An arginine sits among the leucines, isoleucines and tyrosines of a site built mostly from β-strands. The site belongs to the target, a DUF1934 domain-containing protein from Fusobacterium, and the binder is a helical minibinder of 94 residues. All structures and outcomes here are computed, not measured.

Target sequence: MKVLLKLKTLENQQSLIEKEIKALKKIDGNQIEYIYIDELGRNIIKLFEDSVIIERVGNTKTSLILKKNLETKFRYINQYLNVELSLFTRKLEIHPKGFVTEYTIYQGKEEINKIFISIEEI

Starting binder: MSKIKKKEILKELLKLAEEMEKILDEPEYNEEASKKVLKKAKKLKKMGEETRDIAHMVILAVFEYRAPASIVPKGLLKKVLKYIKKIIEEELKK

Predicted starting complex, target first:
């Protein structure tokens, strides 16, 4: 099913980016999946009851697991980087038509970035 | 492709990578400046086969900046741009 997603992101509470993206929505029981393709590859967003998985496959490869109050690890891979990072999810609110999250990315003990994402079906 | 044309393309790609570093240092998302860099990098990619892959690296870096920022924070993108500049500088020495 084709849907429009309104994406809002902030990096360190700055640099607001707002975009509308055409995506495929898949529903399998209580699991929702959004798929869209851009020049960086296939982007897959999986919504579960209490977690969200954000994946990219193609020119870049990564898989983020977001779960409130949990530190998770992920690897970012492209033709010039292969780095392991961690993130801590401070806020995760999941709705039938999207989600809102805040998480902080770390490399070891060093805080690199604080990310806010809002994704909502229009 | 002549050695002179290749060197000119590489110098322009280096300027674009340096411009993206400056754009990353800005506190606000700069859609228009990054769009101009993207357009120039795409034009340079078409101008020679020997520099095509390097131009593509610049294009991917700009696209990471312009995509929703959920995955690649600015600190990582700075490291990417430094790596691209190093490749260009080494190629210019040949």
């Amino acid at each position: 099913m084709k849907v429009l997603l309104k994406l809002k992101t902030l990096e360190n509470q700055q640099s607001l980016i707002e975009k509308e993206i055409k995506a495929l929505k898949k529903i399998d029981g209580n699991q929702i999946e959004y798929i869209y393709i851009d020049e960086l590859g296939r982007n897959i967003i999986k919504l579960f009851e209490d977690s969200v998985i954000i994946e990219r496959v193609g020119n870049t490869k990564t898989s983020l697991i977001l779960k409130k109050n949990l530190e998770t690890k992920f690897r970012y891979i492209n033709q010039y980087l292969n780095v392991e990072l961690s993130l801590f999810t401070r806020k995760l609110e999941i709705h039938p038509k999207g989600f809102v999250t805040e998480y902080t990315i770390y490399q070891g003990k060093e805080e690199i970035n604080k990310i806010f994402i809002s994704i909502e079906e229009i | 492709m002549s050695k002179i044309k290749k060197k000119e393309i590489l110098k322009e790609l280096l300027k674009l990578a340096e411009e993206m570093e400056k754009i990353l240092d800005e506190p606000e998302y700069n859609e228009e400046a990054s769009k101009k860099v993207l357009k120039k990098a795409k034009k340079l990619k078409k101008m020679g086969e020997e520099t095509r892959d390097i131009a593509h690296m610049v294009i991917l870096a700009v696209f990471e900046y312009r995509a929703p920022a959920s995955i690649v924070p600015k600190g990582l993108l700075k490291k990417v741009l430094k790596y691209i500049k190093k490749i260009i500088e080494e190629e210019l020495k040949k």

That arginine, target R56, forms a salt bridge with E64 in the binder's helix 3. The following loop and helix 4 also lie against the target. Each round mutates the parent sequence, meaning the best design so far.

## Round 1: M57Y

The interface after M57Y is predicted to be about as stable as before. In helix 3, methionine rests against target Y80, and tyrosine also reaches Q79. The broader contact brings no evident advantage, so M57 stays.

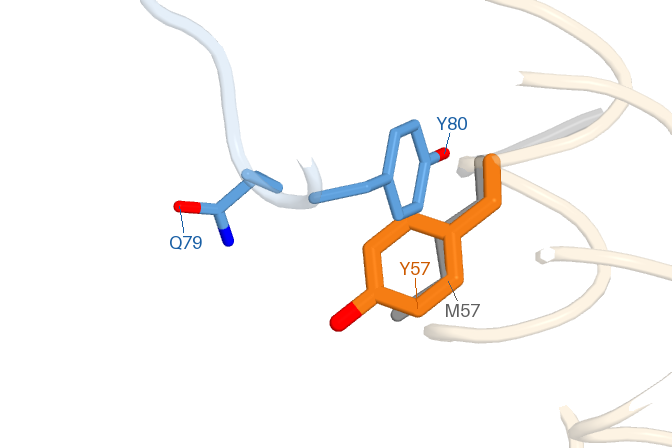
M57Y beside target Q79 and Y80, with the old side chain gray, the new one orange and target residues blue. Dashes in these pictures mark polar contacts in a single prediction; the text follows the consensus of the predictions, so the two can differ.

## Round 2: L76F

As far as predicted binding goes, L76F is highly beneficial. This helix 4 position keeps its contacts with target V83 and L85 and adds the target's own Y76. The aromatic ring probably fills this hydrophobic patch more fully than leucine. Elsewhere, binder H56 gains a hydrogen bond to target Y80. L76F enters the parent sequence.

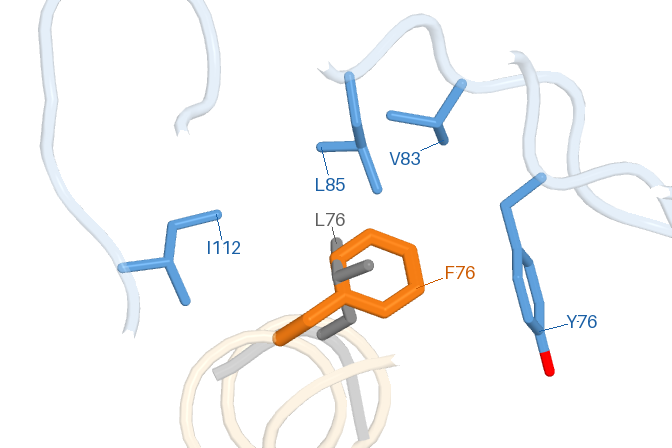
L76F among target Y76, V83, L85 and I112.

## Round 3: F76Y

The F76Y mutant is expected to bind far less avidly than the parent sequence. The ring loses target Y76, V83 and L85 and meets L81 instead. Tyrosine adds only a hydroxyl, which suggests that the patch cannot accommodate its polarity or extra length. F76 stays.

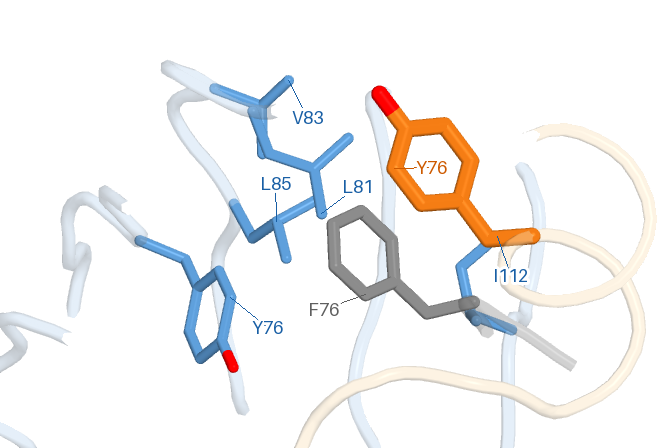
F76Y with target Y76, L81, V83, L85 and I112.

## Round 4: A67W and A69Y

Relative to the parent sequence, A67W with A69Y is predicted to strongly disfavor complex formation. Both loop alanines only graze the target. W67 meets target Y36, D38 and L40, hydrogen bonding to D38, while Y69 reaches target L7, K19 and I21. However, binder Y29 and H56 lose contacts, so the added bulk may shift the binder. Neither mutation can be blamed alone, and both are dropped.

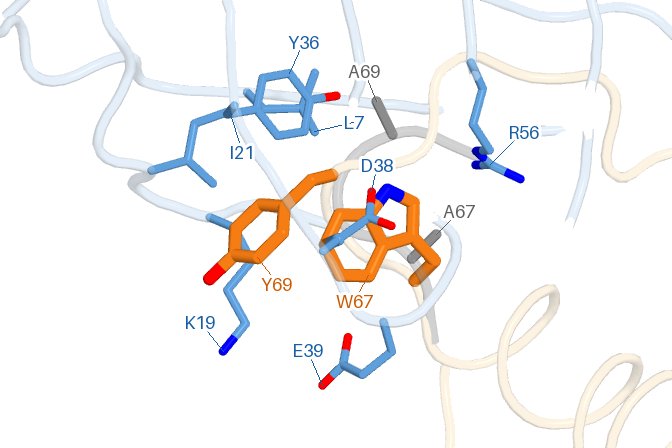
A67W and A69Y near target L7, K19, I21, Y36 and D38.

## Round 5: L38M

With L38M, modelled binding suffers badly. The helix 2 leucine brushes target E39, whereas methionine makes no lasting target contact. Binder K42 gains a salt bridge to E39, but binder Y29 and H56 lose target K19 and Y80, respectively. The contacts at position 38 do not explain so large an effect. L38 stays.

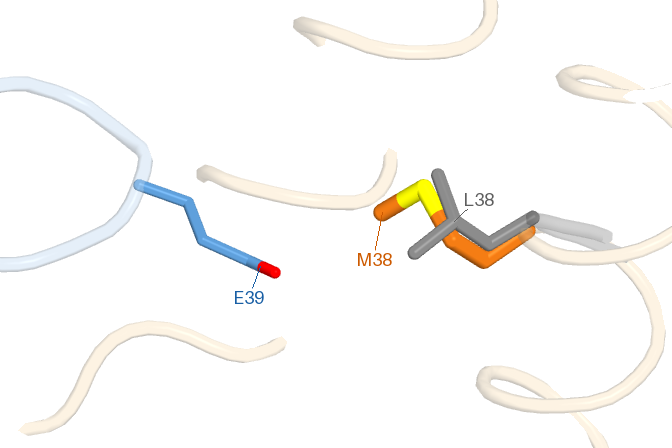
L38M near target E39.

## Round 6: F63Q and S70G

With F63Q and S70G in place, predicted binding is stronger than for the parent sequence. In helix 3, Q63 lies against target E39 and L40 as phenylalanine does, and may better suit the charged neighbor. In the loop, S70 has no stable contact, while G70 skims target T9, Y103, I115 and I117. Binder I71 trades target R56 and T62 for I54. The credit cannot be divided, and both mutations carry forward.

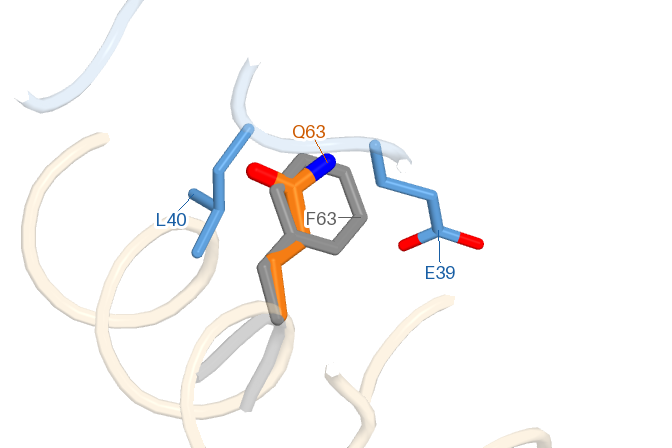
F63Q beside target E39 and L40.

## Round 7: E64Q

The modelled interface after E64Q is far less stable. Glutamine preserves the contacts with target L40 and Y76, but the salt bridge to target R56 becomes a hydrogen bond. Since the two side chains have nearly the same shape, the lost negative charge is the likely cause. E64 stays.

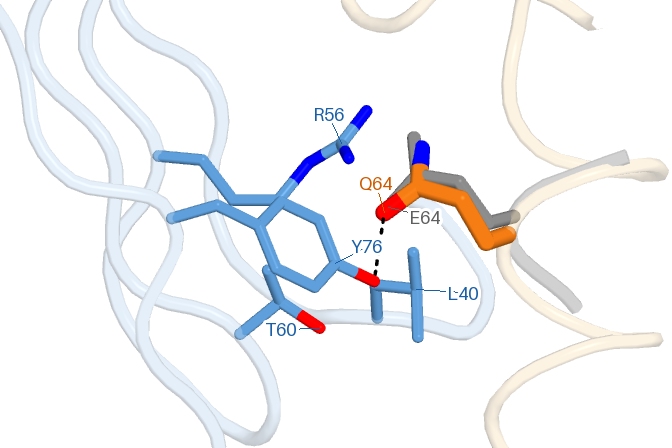
E64Q with target L40, R56, T60 and Y76.

## Round 8: G70A

For predicted binding, G70A is neutral. Alanine turns a glancing approach to target T9 into direct contact, so the loop apparently has room for a methyl group without needing one. The parent sequence keeps G70.

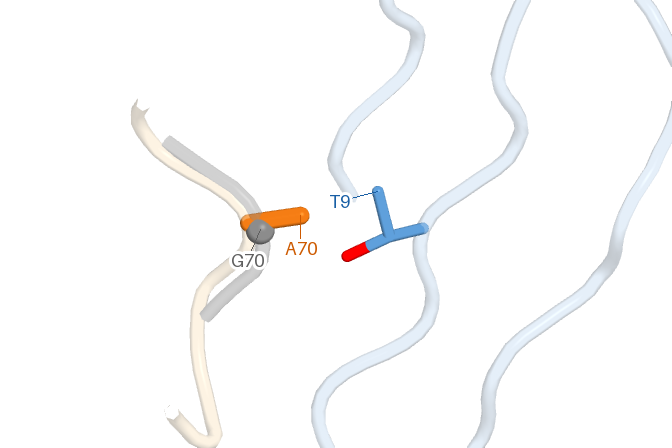
G70A beside target T9.

## Round 9: P68Y

The P68Y mutant is expected to bind less avidly than the parent sequence. The loop proline sits against target I21, Y36 and D38, and tyrosine retains these while adding K19. Proline's restraint on the backbone may matter more than the extra surface. P68 stays.

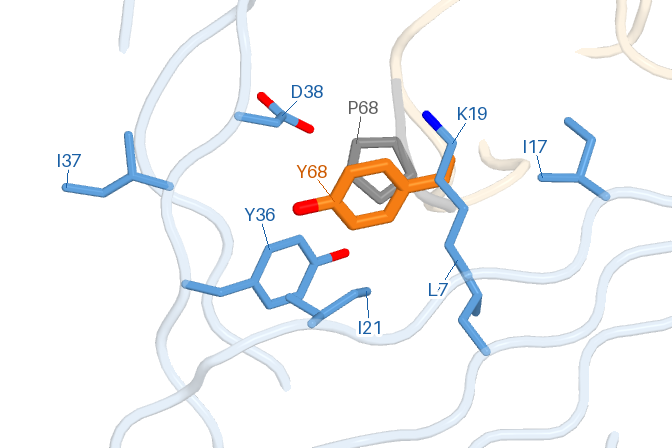
P68Y with target K19, I21, Y36, D38 and their neighbors.

## Round 10: P73G

Relative to the parent sequence, P73G is predicted to favor complex formation. Proline's contacts with target I105, I112, N113 and I115 give way to a light touch on E11, N113 and I115. Nearby, backbone hydrogen bonds appear from binder G70 to target T9 and from binder V72 to target N113, and binder I71 reaches target I117. Glycine plausibly lets the loop settle against the strands. P73G carries forward.

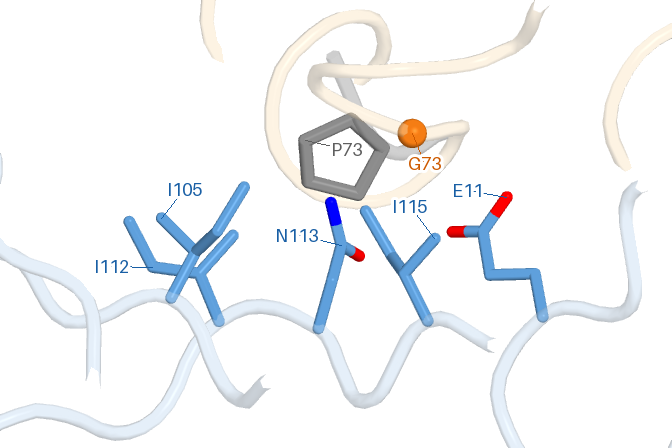
P73G among target E11, I105, I112, N113 and I115.

## Round 11: E26R and H56N

With E26R and H56N, computed binding is essentially unaffected. Loop position 26 only grazes target S15 with either charge. In helix 3, asparagine reproduces histidine's contact and hydrogen bond with target Y80. Neither mutation is kept.

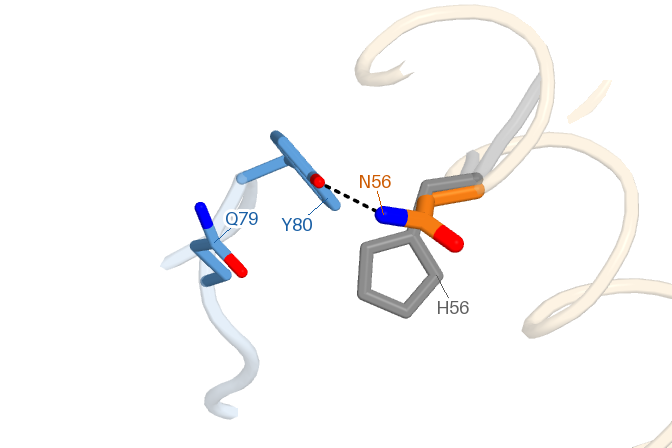
H56N beside target Q79 and Y80.

## Round 12: E64D and P68R

With E64D and P68R in place, predicted binding is weaker than for the parent sequence. Aspartate retains glutamate's contacts, including the salt bridge to target R56. Position 68 leaves target I21, Y36 and D38 for L7, I17 and K19, bringing two positive charges together, and binder Y29 and R66 lose their hydrogen bonds to K19. Repulsion is a plausible cause, though the shorter acid may contribute. Both are dropped.

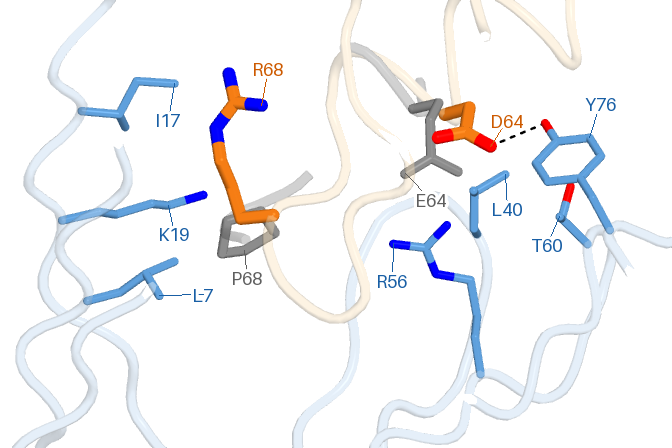
E64D and P68R with target L7, I17, K19, L40, R56 and Y76.

## Round 13: F76Q

The interface after F76Q is predicted to be much less stable. Glutamine keeps target L85 but loses Y76 and V83, and the backbone hydrogen bonds of binder G70 and V72 disappear. A polar amide seems a poor substitute for the ring in this hydrophobic patch. F76 stays.

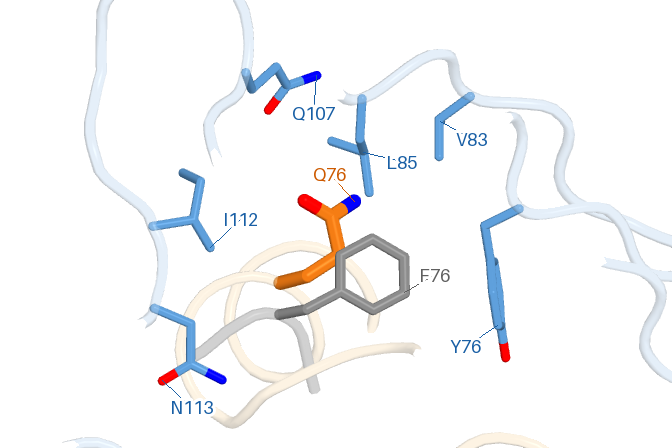
F76Q among target Y76, V83, L85 and their neighbors.

## Round 14: E26L

As far as modelled binding goes, E26L is neutral. Leucine, like glutamate, makes only marginal contact with target S15, so side-chain chemistry probably matters little here. The parent sequence is unchanged.

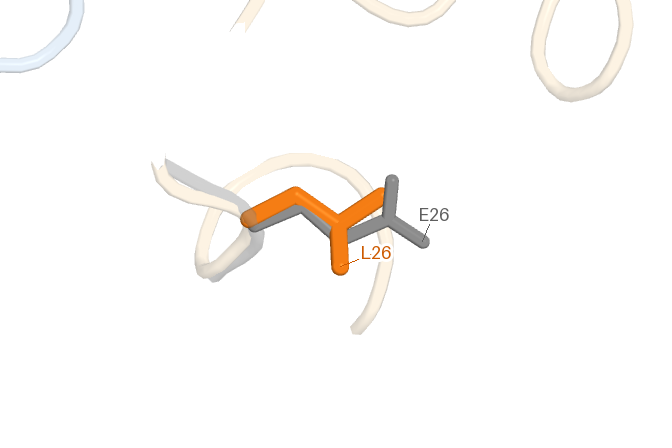
E26L, with no target residue close enough to draw.

## Round 15: E64Q and F76W

The mutant carrying E64Q and F76W is expected to bind far less avidly than the parent sequence. Q64 again forfeits the salt bridge to target R56, while W76 keeps phenylalanine's contacts with target Y76, V83 and L85. E64Q alone is very costly in round 7, so tryptophan's own effect remains unresolved. Neither is kept.

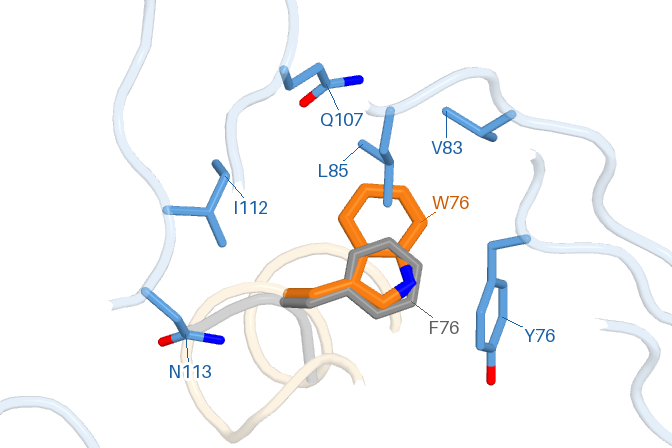
F76W among target Y76, V83, L85 and their neighbors.

## Round 16: L60M and A67L

Relative to the parent sequence, L60M with A67L is predicted to disfavor complex formation. In helix 3, methionine meets target N78 and Y80 just as leucine does. L67 gains target D38 and L40 but loses alanine's backbone hydrogen bond to K19, while binder P68 loses target Y36 and binder G70 its bond to target T9. Crowding of the loop is plausible, although neither mutation is tested alone. Both are dropped.

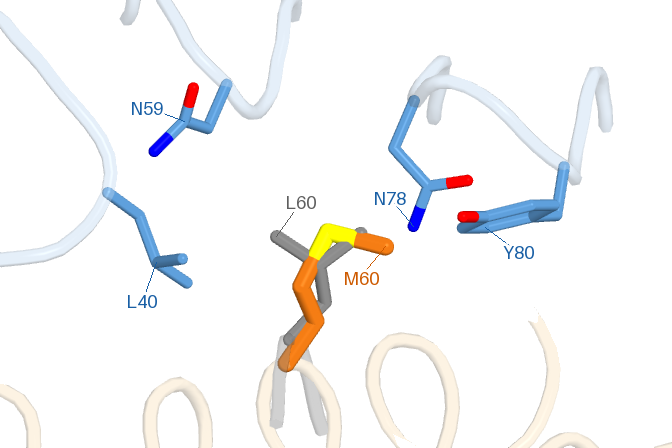
L60M with target L40, N59, N78 and Y80.

## The best design and what the target wants

The best design carries F63Q, S70G, P73G and L76F. It is predicted to bind far better than the start, with a confidently modelled interface.

Final binder: MSKIKKKEILKELLKLAEEMEKILDEPEYNEEASKKVLKKAKKLKKMGEETRDIAHMVILAVQEYRAPAGIVGKGFLKKVLKYIKKIIEEELKK

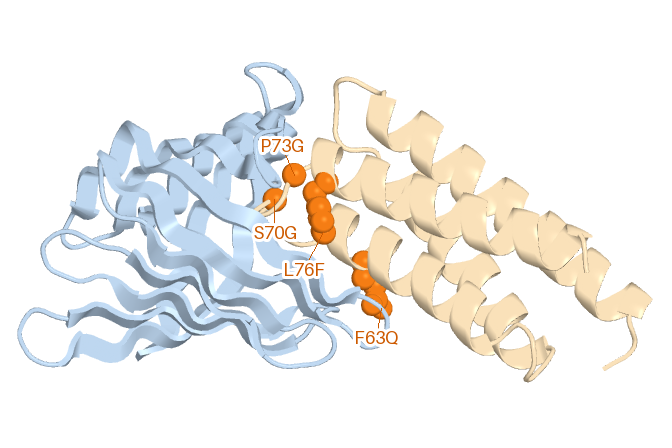
The final complex, with the target pale blue, the binder pale orange and side chains that differ from the start as orange spheres.

The predictions favor two anchors on the binder: a negative charge at position 64, paired with target R56, and phenylalanine at position 76, against target Y76, V83 and L85. Between them, they favor a compact loop that forms backbone hydrogen bonds with the target's strands. It has alanines at 67 and 69, proline at 68, glycine or alanine at 70 and glycine at 73, although the evidence at 67 and 69 comes only from paired mutations.

In helix 3, glutamine at 63 is favored in combination with G70. Next to target Y80, histidine or asparagine serves at binder position 56, and methionine or tyrosine at 57. Peripheral position 26 accepts acidic, basic and hydrophobic side chains.

The predictions argue against neutralizing position 64, placing tyrosine or glutamine at 76, putting methionine at 38 and enlarging residues 67 to 69, where added side-chain contact repeatedly comes with weaker modelled binding.